# Shaping a minibinder against a plasmid stabilization protein

The target, a plasmid stabilization system protein from Owenweeksia hongkongensis: MEGYREIYWESLAQAKLNKVLLYLLENWEGKHATQFFDKLNGIVKKLARNPEIGTRIGPTQGSYSFPYSYYRVVYHFDKEKLIVTNFIDMRSSEELK

The starting binder, 63 residues long: MTEEEIIEEILRAVGSLFSRRWREKNEPRRRAIIREAIRRAGGNGASLWDIQYEYLRLLLERQ

Computed backbone of the complex, before any changes:
């Protein structure tokens, strides 16, 4: 078994993920939502193992981002944890922070 | 964490996923599915993310 950091989602990021999953369930077949979520899980676990593969966001915040579909996963980490802090739709005007 | 504590954390995390009316109608069913997700993730010692992943996948497959 490969060791990786524990994965936590802050409430903002979780709420945004929930909205995306609901949208997929309402507007697409369930298999699309399942595929989306399976791939997201794989990405988050990859980041938990090797978080430095993402793009660093600004020098003072210590945050990183990693692209997935139309979204960016925004996170920070330490030796023990990967903490997802935002899940941003890149088609929106929301800033990467 | 106890099984009940895990269930409450999962319900809190994904509580906005469905309408309030749906959640009230399906409350016992949701808890049963979370218990199944706990088992699939490896029991009460599994990470909350793994349990949440199994739970949401079960919900998505059953919708």
């Amino acid at each position: 078994m490969e060791g990786y950091r524990e994965i936590y989602w802050e409430s903002l990021a979780q709420a945004k993920l929930n909205k995306v999953l609901l949208y997929l369930l309402e507007n697409w077949e369930g298999k699309h939502a399942t595929q989306f979520f399976d791939k997201l899980n794989g990405i988050v676990k990859k980041l938990a193992r090797n978080p430095e593969i993402g793009t660093r966001i600004g020098p003072t915040q210590g945050s990183y981002s990693f692209p997935y579909s139309y979204y960016r996963v925004v996170y920070h980490f330490d030796k023990e944890k990967l903490i997802v802090t935002n899940f941003i739709d890149m088609r929106s005007s929301e800033e990467l922070k | 964490m106890t099984e009940e504590e895990i269930i409450e954390e999962i319900l809190r995390a994904v509580g906005s996923l469905f309408s309030r009316r749906w959640r009230e109608k399906n409350e016992p069913r949701r808890r049963a599915i979370i218990r199944e997700a706990i088992r699939r993730a490896g029991g009460n010692g599994a990470s909350l993310w793994d349990i949440q992943y199994e739970y949401l996948r079960l919900l998505l497959e059953r919708q």

The site is mostly helical. On the target, L21, L22, L25 and F37 offer a nonpolar surface that extends to strand residues I7 and W9, with polar Q14, N18, D38, N41 and K45 alongside. The binder meets it with helices 1 and 3.

Every structure and effect described here comes from computer prediction, not from measurement. Each variant is built on and compared with the reference, the best design so far.

## The two contact helices

Binder L17 rests against target N18, L21 and L22, while binder Y53 touches target F37, D38 and N41 and hydrogen-bonds to D38. Would you expect L17W/Y53H to loosen the binder's hold?

Yes, the predicted hold is far looser, and no reliable bound structure emerges. Tryptophan may be too bulky, or histidine too short to replace tyrosine's hydrogen bond.

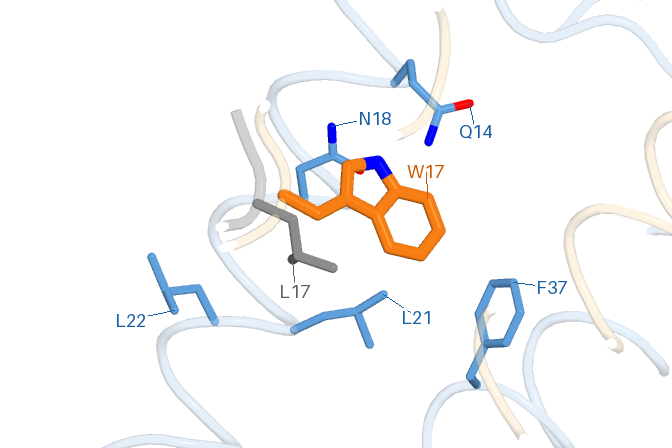
L17W beside target N18, L21 and L22, with the old side chain gray, the new one orange and target residues blue. Throughout, dashed lines are the polar contacts of just the one model drawn; a bond that most other predictions lack is treated as absent in the text.

Binder A13 touches target Q14 and makes a backbone hydrogen bond with N18, one helical turn from the binder's own L17. Does binding get worse or better with A13N/L17M?

Better, most likely, and this variant becomes the reference. Both positions keep their partners, while binder R57 loses contact with target T34. Flexible methionine may fit the target's leucines more comfortably, but neither mutation is tested alone.

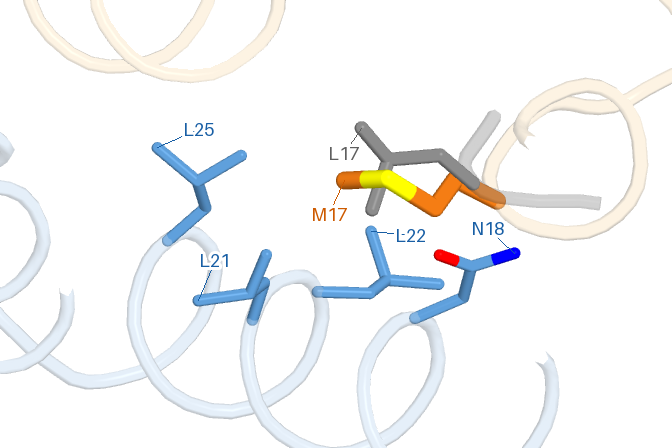
L17M with target N18, L21, L22 and L25.

Binder M17 now covers target N18, L21 and L22, and binder L60 sits among target L25, A33, T34 and F37. Does M17R/L60F strengthen the hold?

No, predicted binding is much weaker, with no dependable placement on the target. A charge against leucines is a plausible cause, although the larger ring at 60 could contribute.

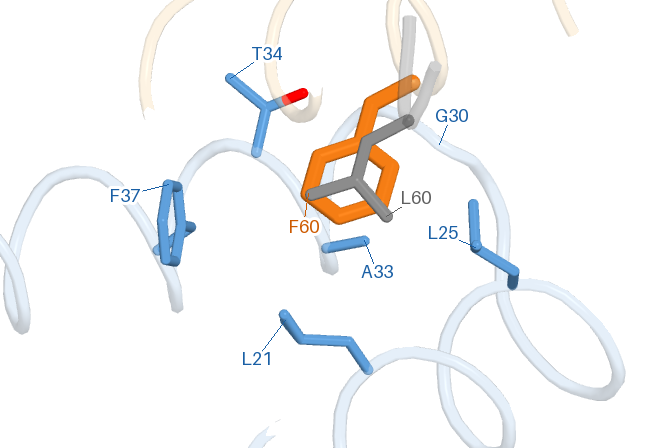
L60F among target L25, A33, T34 and F37.

Binder D50 forms a salt bridge with target K45. Would you expect D50F/L60S, which also alters the leucine beside target L25 and F37, to loosen the hold?

Yes, it is predicted to loosen greatly, and the complex becomes uncertain. Phenylalanine cannot pair with lysine's charge and serine covers little nonpolar surface, so either could be responsible.

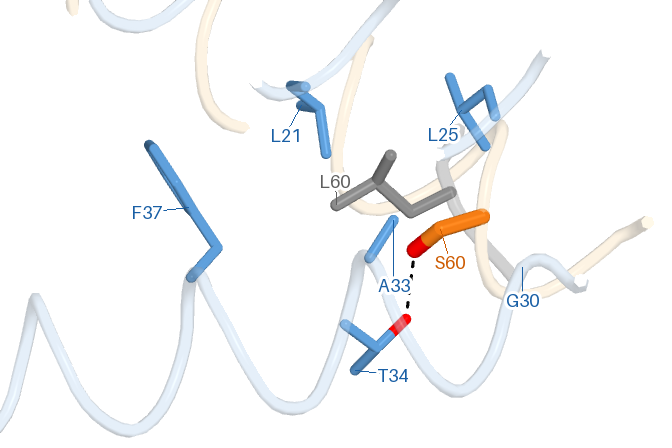
L60S with target L25, A33, T34 and F37.

## In and behind the binding face

Binder R30, in helix 2, has no lasting contact with the target. Is binding worse or better with R30L?

Much worse, most likely. L30 also stays clear, and target T34 merely trades contact with binder L60 for R57. These contacts do not explain the drop, though arginine may help support the binder's fold.

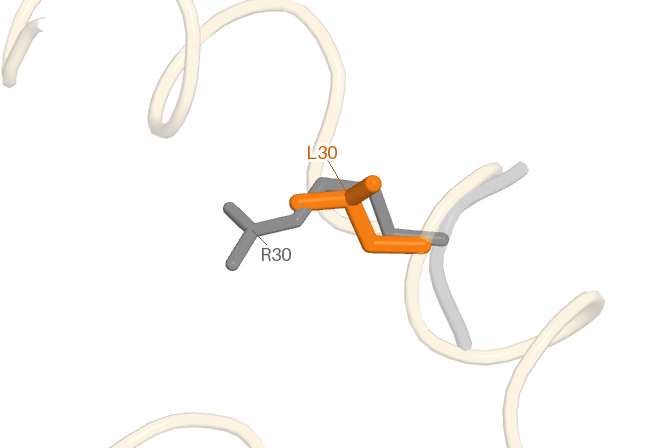
R30L, with no target residue close enough to draw.

Binder N13 meets target Q14 and N18, and binder L60 still lies against target L25, A33, T34 and F37. Does N13A/L60F strengthen binding?

No, predicted binding stays roughly where it was, and the reference stands. A13 keeps the same contacts, and F60 additionally reaches target L21. Phenylalanine therefore seems tolerated, which points toward arginine as the trouble in M17R/L60F.

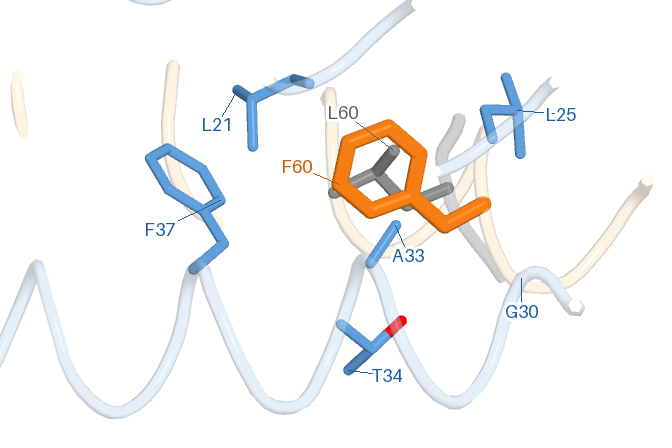
L60F with target L21, L25, A33, T34 and F37.

Binder G15 lies within helix 1 and has no steady partner on the target. Would you expect G15A to loosen the hold?

No, the modelled hold tightens greatly, and G15A joins the reference. A15 has no steady partner either, but binder R57 and E61 now touch target T34. Alanine favors a helix more than glycine does, so it probably steadies the scaffold that presents the contact residues.

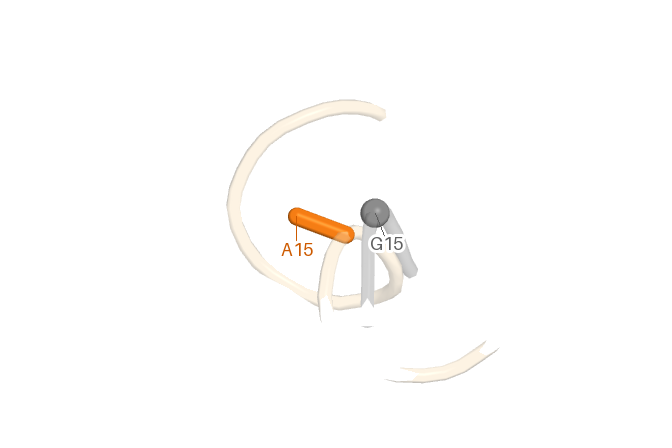
G15A, with no target residue near enough to show.

Binder N44 sits in the loop before helix 3, without a stable target contact. Does N44P make binding worse or better?

Most likely neither, and the mutation is left out of the reference. P44 gains no contact, and the loop apparently accepts proline's restricted backbone.

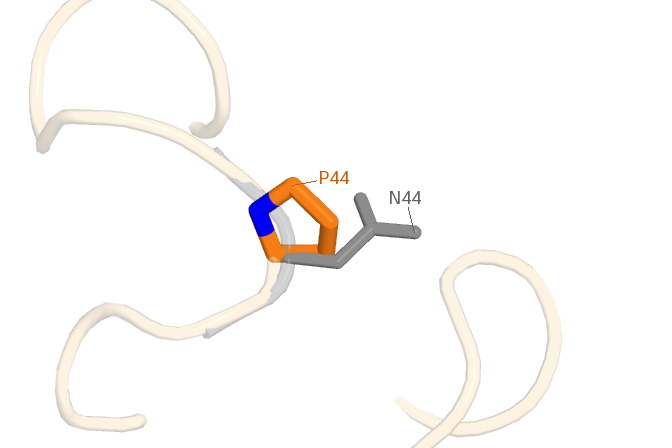
N44P, with no target residue within drawing range.

## Around target L25 and T34

Binder F18, just after helix 1, leans on target L25, as does binder L60. Does F18W/L60K strengthen the hold?

No, binding is predicted to be far weaker, and the binder finds no convincing position. Lysine brings a charge to a largely nonpolar patch, and the larger tryptophan may also crowd it.

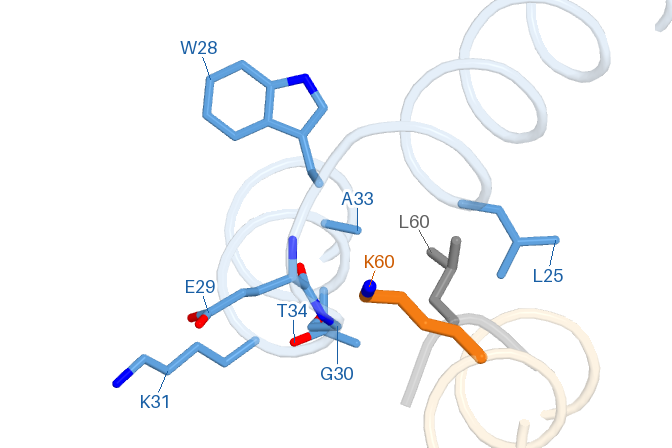
L60K, laid onto the earlier design's pose, near target L25, W28, A33 and T34.

Binder R57 touches target T34 and forms a salt bridge with D38, next to the patch that binder L60 fills. Would you expect R57E/L60G to loosen the hold?

Yes, sharply so in the prediction, which gives no trustworthy complex. Glutamate would face a like charge on target D38, while glycine removes a packing side chain and may weaken the helix.

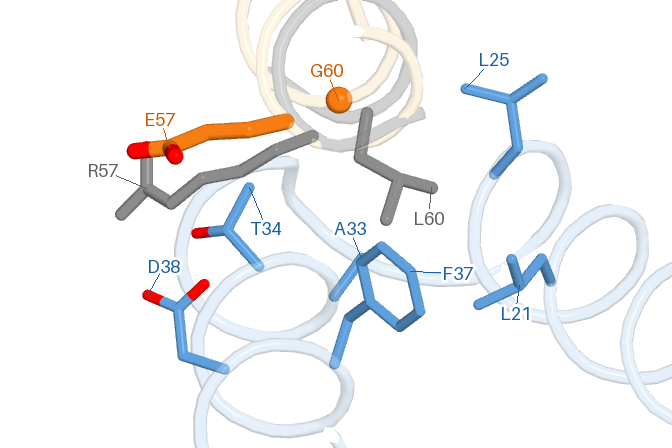
R57E/L60G, laid onto the earlier design's pose, with target L25, T34, F37 and D38.

Binder N13 contacts target Q14 and N18, and the binder's terminal Q63 only grazes target L25. Is binding worse or better with N13Q/Q63V?

Far worse, most likely. Q13 keeps the same partners and V63 has no steady one. Binder W49 gains packing against target N41, but binder F18, L56 and E61 lose target L25, L21 and T34, respectively. The binder seems to shift, though which mutation moves it is unclear.

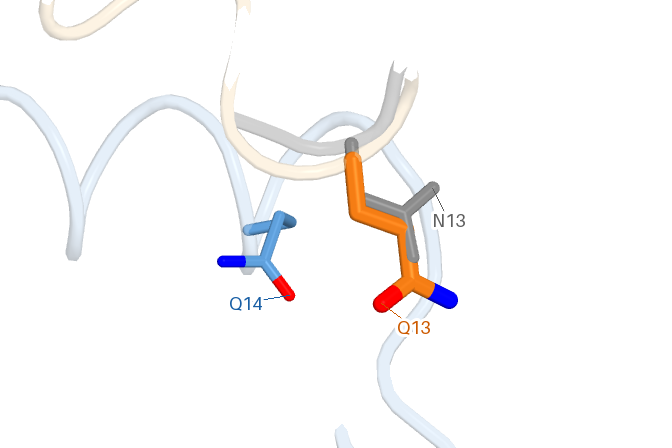
N13Q next to target Q14.

## The hydrophobic center and its edges

Binder W49 nestles among target I7, W9, L17 and F37 and hydrogen-bonds to N41, while binder L60 packs farther along target F37. Does W49I/L60I strengthen the hold?

No, computed binding is much weaker, with no reliable arrangement of the pair. Isoleucine lacks tryptophan's broad ring and hydrogen-bond donor, and its branching near the backbone may also fit poorly at 60.

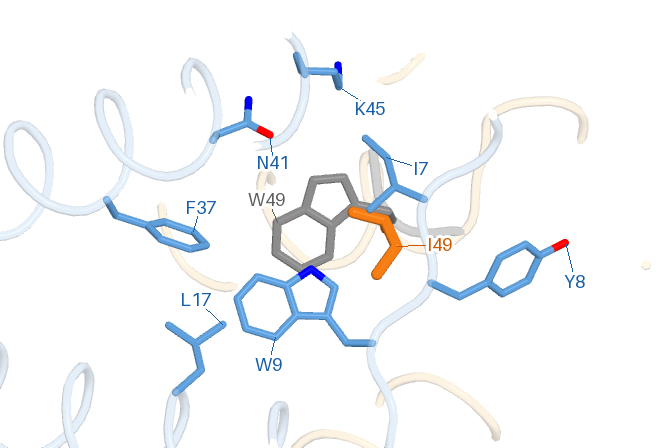
W49I, laid onto the earlier design's pose, among target I7, W9, L17, F37 and N41.

Binder M17 covers target N18, L21 and L22, and binder L60 covers target L25, A33, T34 and F37. Would you expect M17K/L60M to loosen the hold?

Yes, the predicted hold loosens greatly. M60 keeps its partners and adds target L21, but K17 touches only N18. Binder S16 loses its hydrogen bond to target N18, and binder E61 leaves target T34. As with arginine, a charge at 17 seems ill suited to the target's leucines.

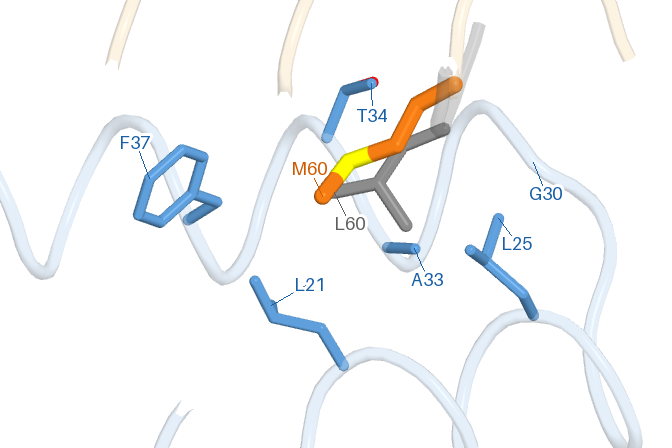
L60M with target L21, L25, A33, T34 and F37.

Binder W49 and Y53 both press on target F37 and hydrogen-bond to N41 and D38, respectively. Does binding get worse or better with W49I/Y53Q?

Much worse, most likely, and the binding geometry is left uncertain. Removing both rings probably strips away central packing, although their separate contributions remain unknown.

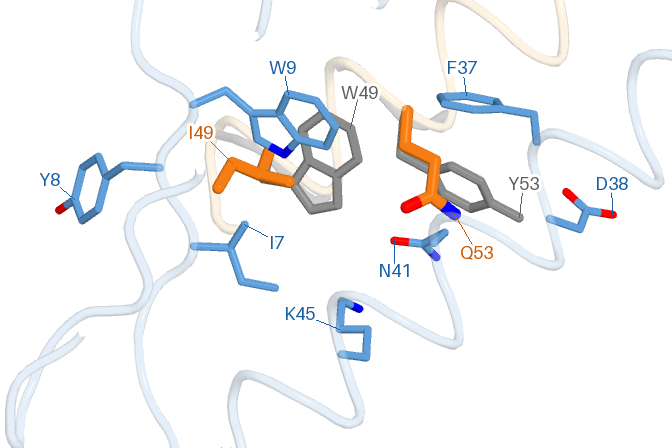
W49I/Y53Q, laid onto the earlier design's pose, with target W9, F37, D38 and N41.

Binder L56 lies against target L21 and F37, and binder Q63 brushes target L25. Does L56E/Q63R strengthen the hold?

No, predicted binding falls a long way. R63 packs against target L25 and binder L60 reaches L21, but E56 retains only F37. Binder F18, W49 and E61 also lose target L25, L17 and T34, respectively. An acid in this greasy center is the likelier cause.

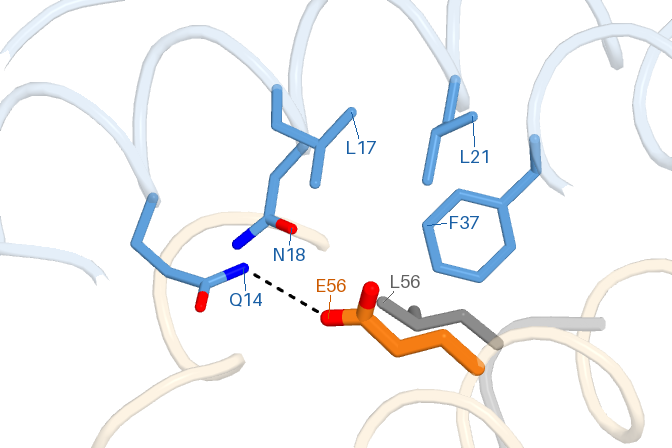
L56E near target L17, L21 and F37.

Binder V14 makes only glancing contact with target Q14 and N18, and binder N44 has no steady contact. Would you expect V14T/N44P to loosen the hold?

No, it is predicted to tighten, and this variant becomes the reference. T14 just brushes target N18, and P44 stays clear. Binder Q63 now touches target G30 and hydrogen-bonds to the backbone of W28, while binder F18 leaves target L25. Since N44P alone changes little, V14T probably drives the gain, alone or together with proline. Its hydroxyl may suit this polar edge.

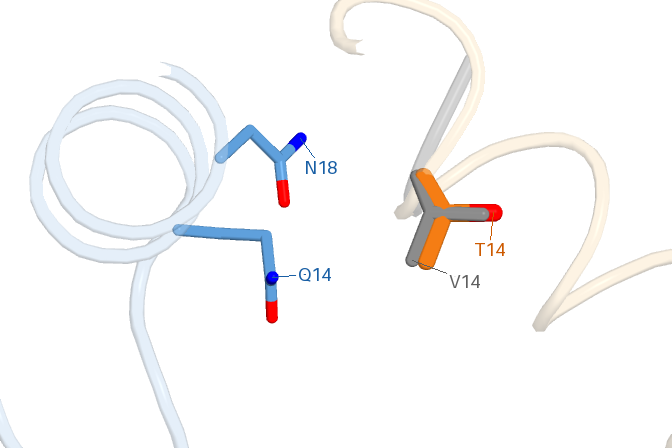
V14T beside target Q14 and N18.

## What this target wants

The best design carries A13N/V14T/G15A/L17M/N44P, and is predicted to bind far better than the starting one, with a confidently modelled interface.

Its sequence: MTEEEIIEEILRNTASMFSRRWREKNEPRRRAIIREAIRRAGGPGASLWDIQYEYLRLLLERQ

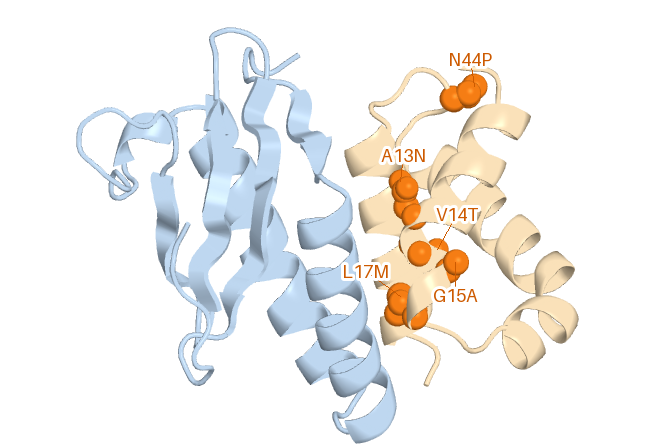
The final complex, with the target pale blue, the binder pale orange and side chains that differ from the start shown as orange spheres.

The predictions favor a binder whose helix 3 carries most of the interface. It presents aromatic W49 and Y53 around target F37, leucine at 56, and a sizable nonpolar residue at 60, where leucine serves and phenylalanine appears tolerated. Binder D50 and R57 complement the charges of target K45 and D38, while binder Q52 and S16 hydrogen-bond to target Q14 and N18.

In the binder's helix 1, the predictions favor a flexible nonpolar residue at 17, alanine over glycine at 15, and probably threonine at 14. They disfavor charges at binder positions 17, 56 and 60, smaller replacements for the two central rings, and loss of the salt bridges, though this evidence comes from paired mutations. Residues away from the target matter too, and leucine in place of binder R30 is predicted to be costly.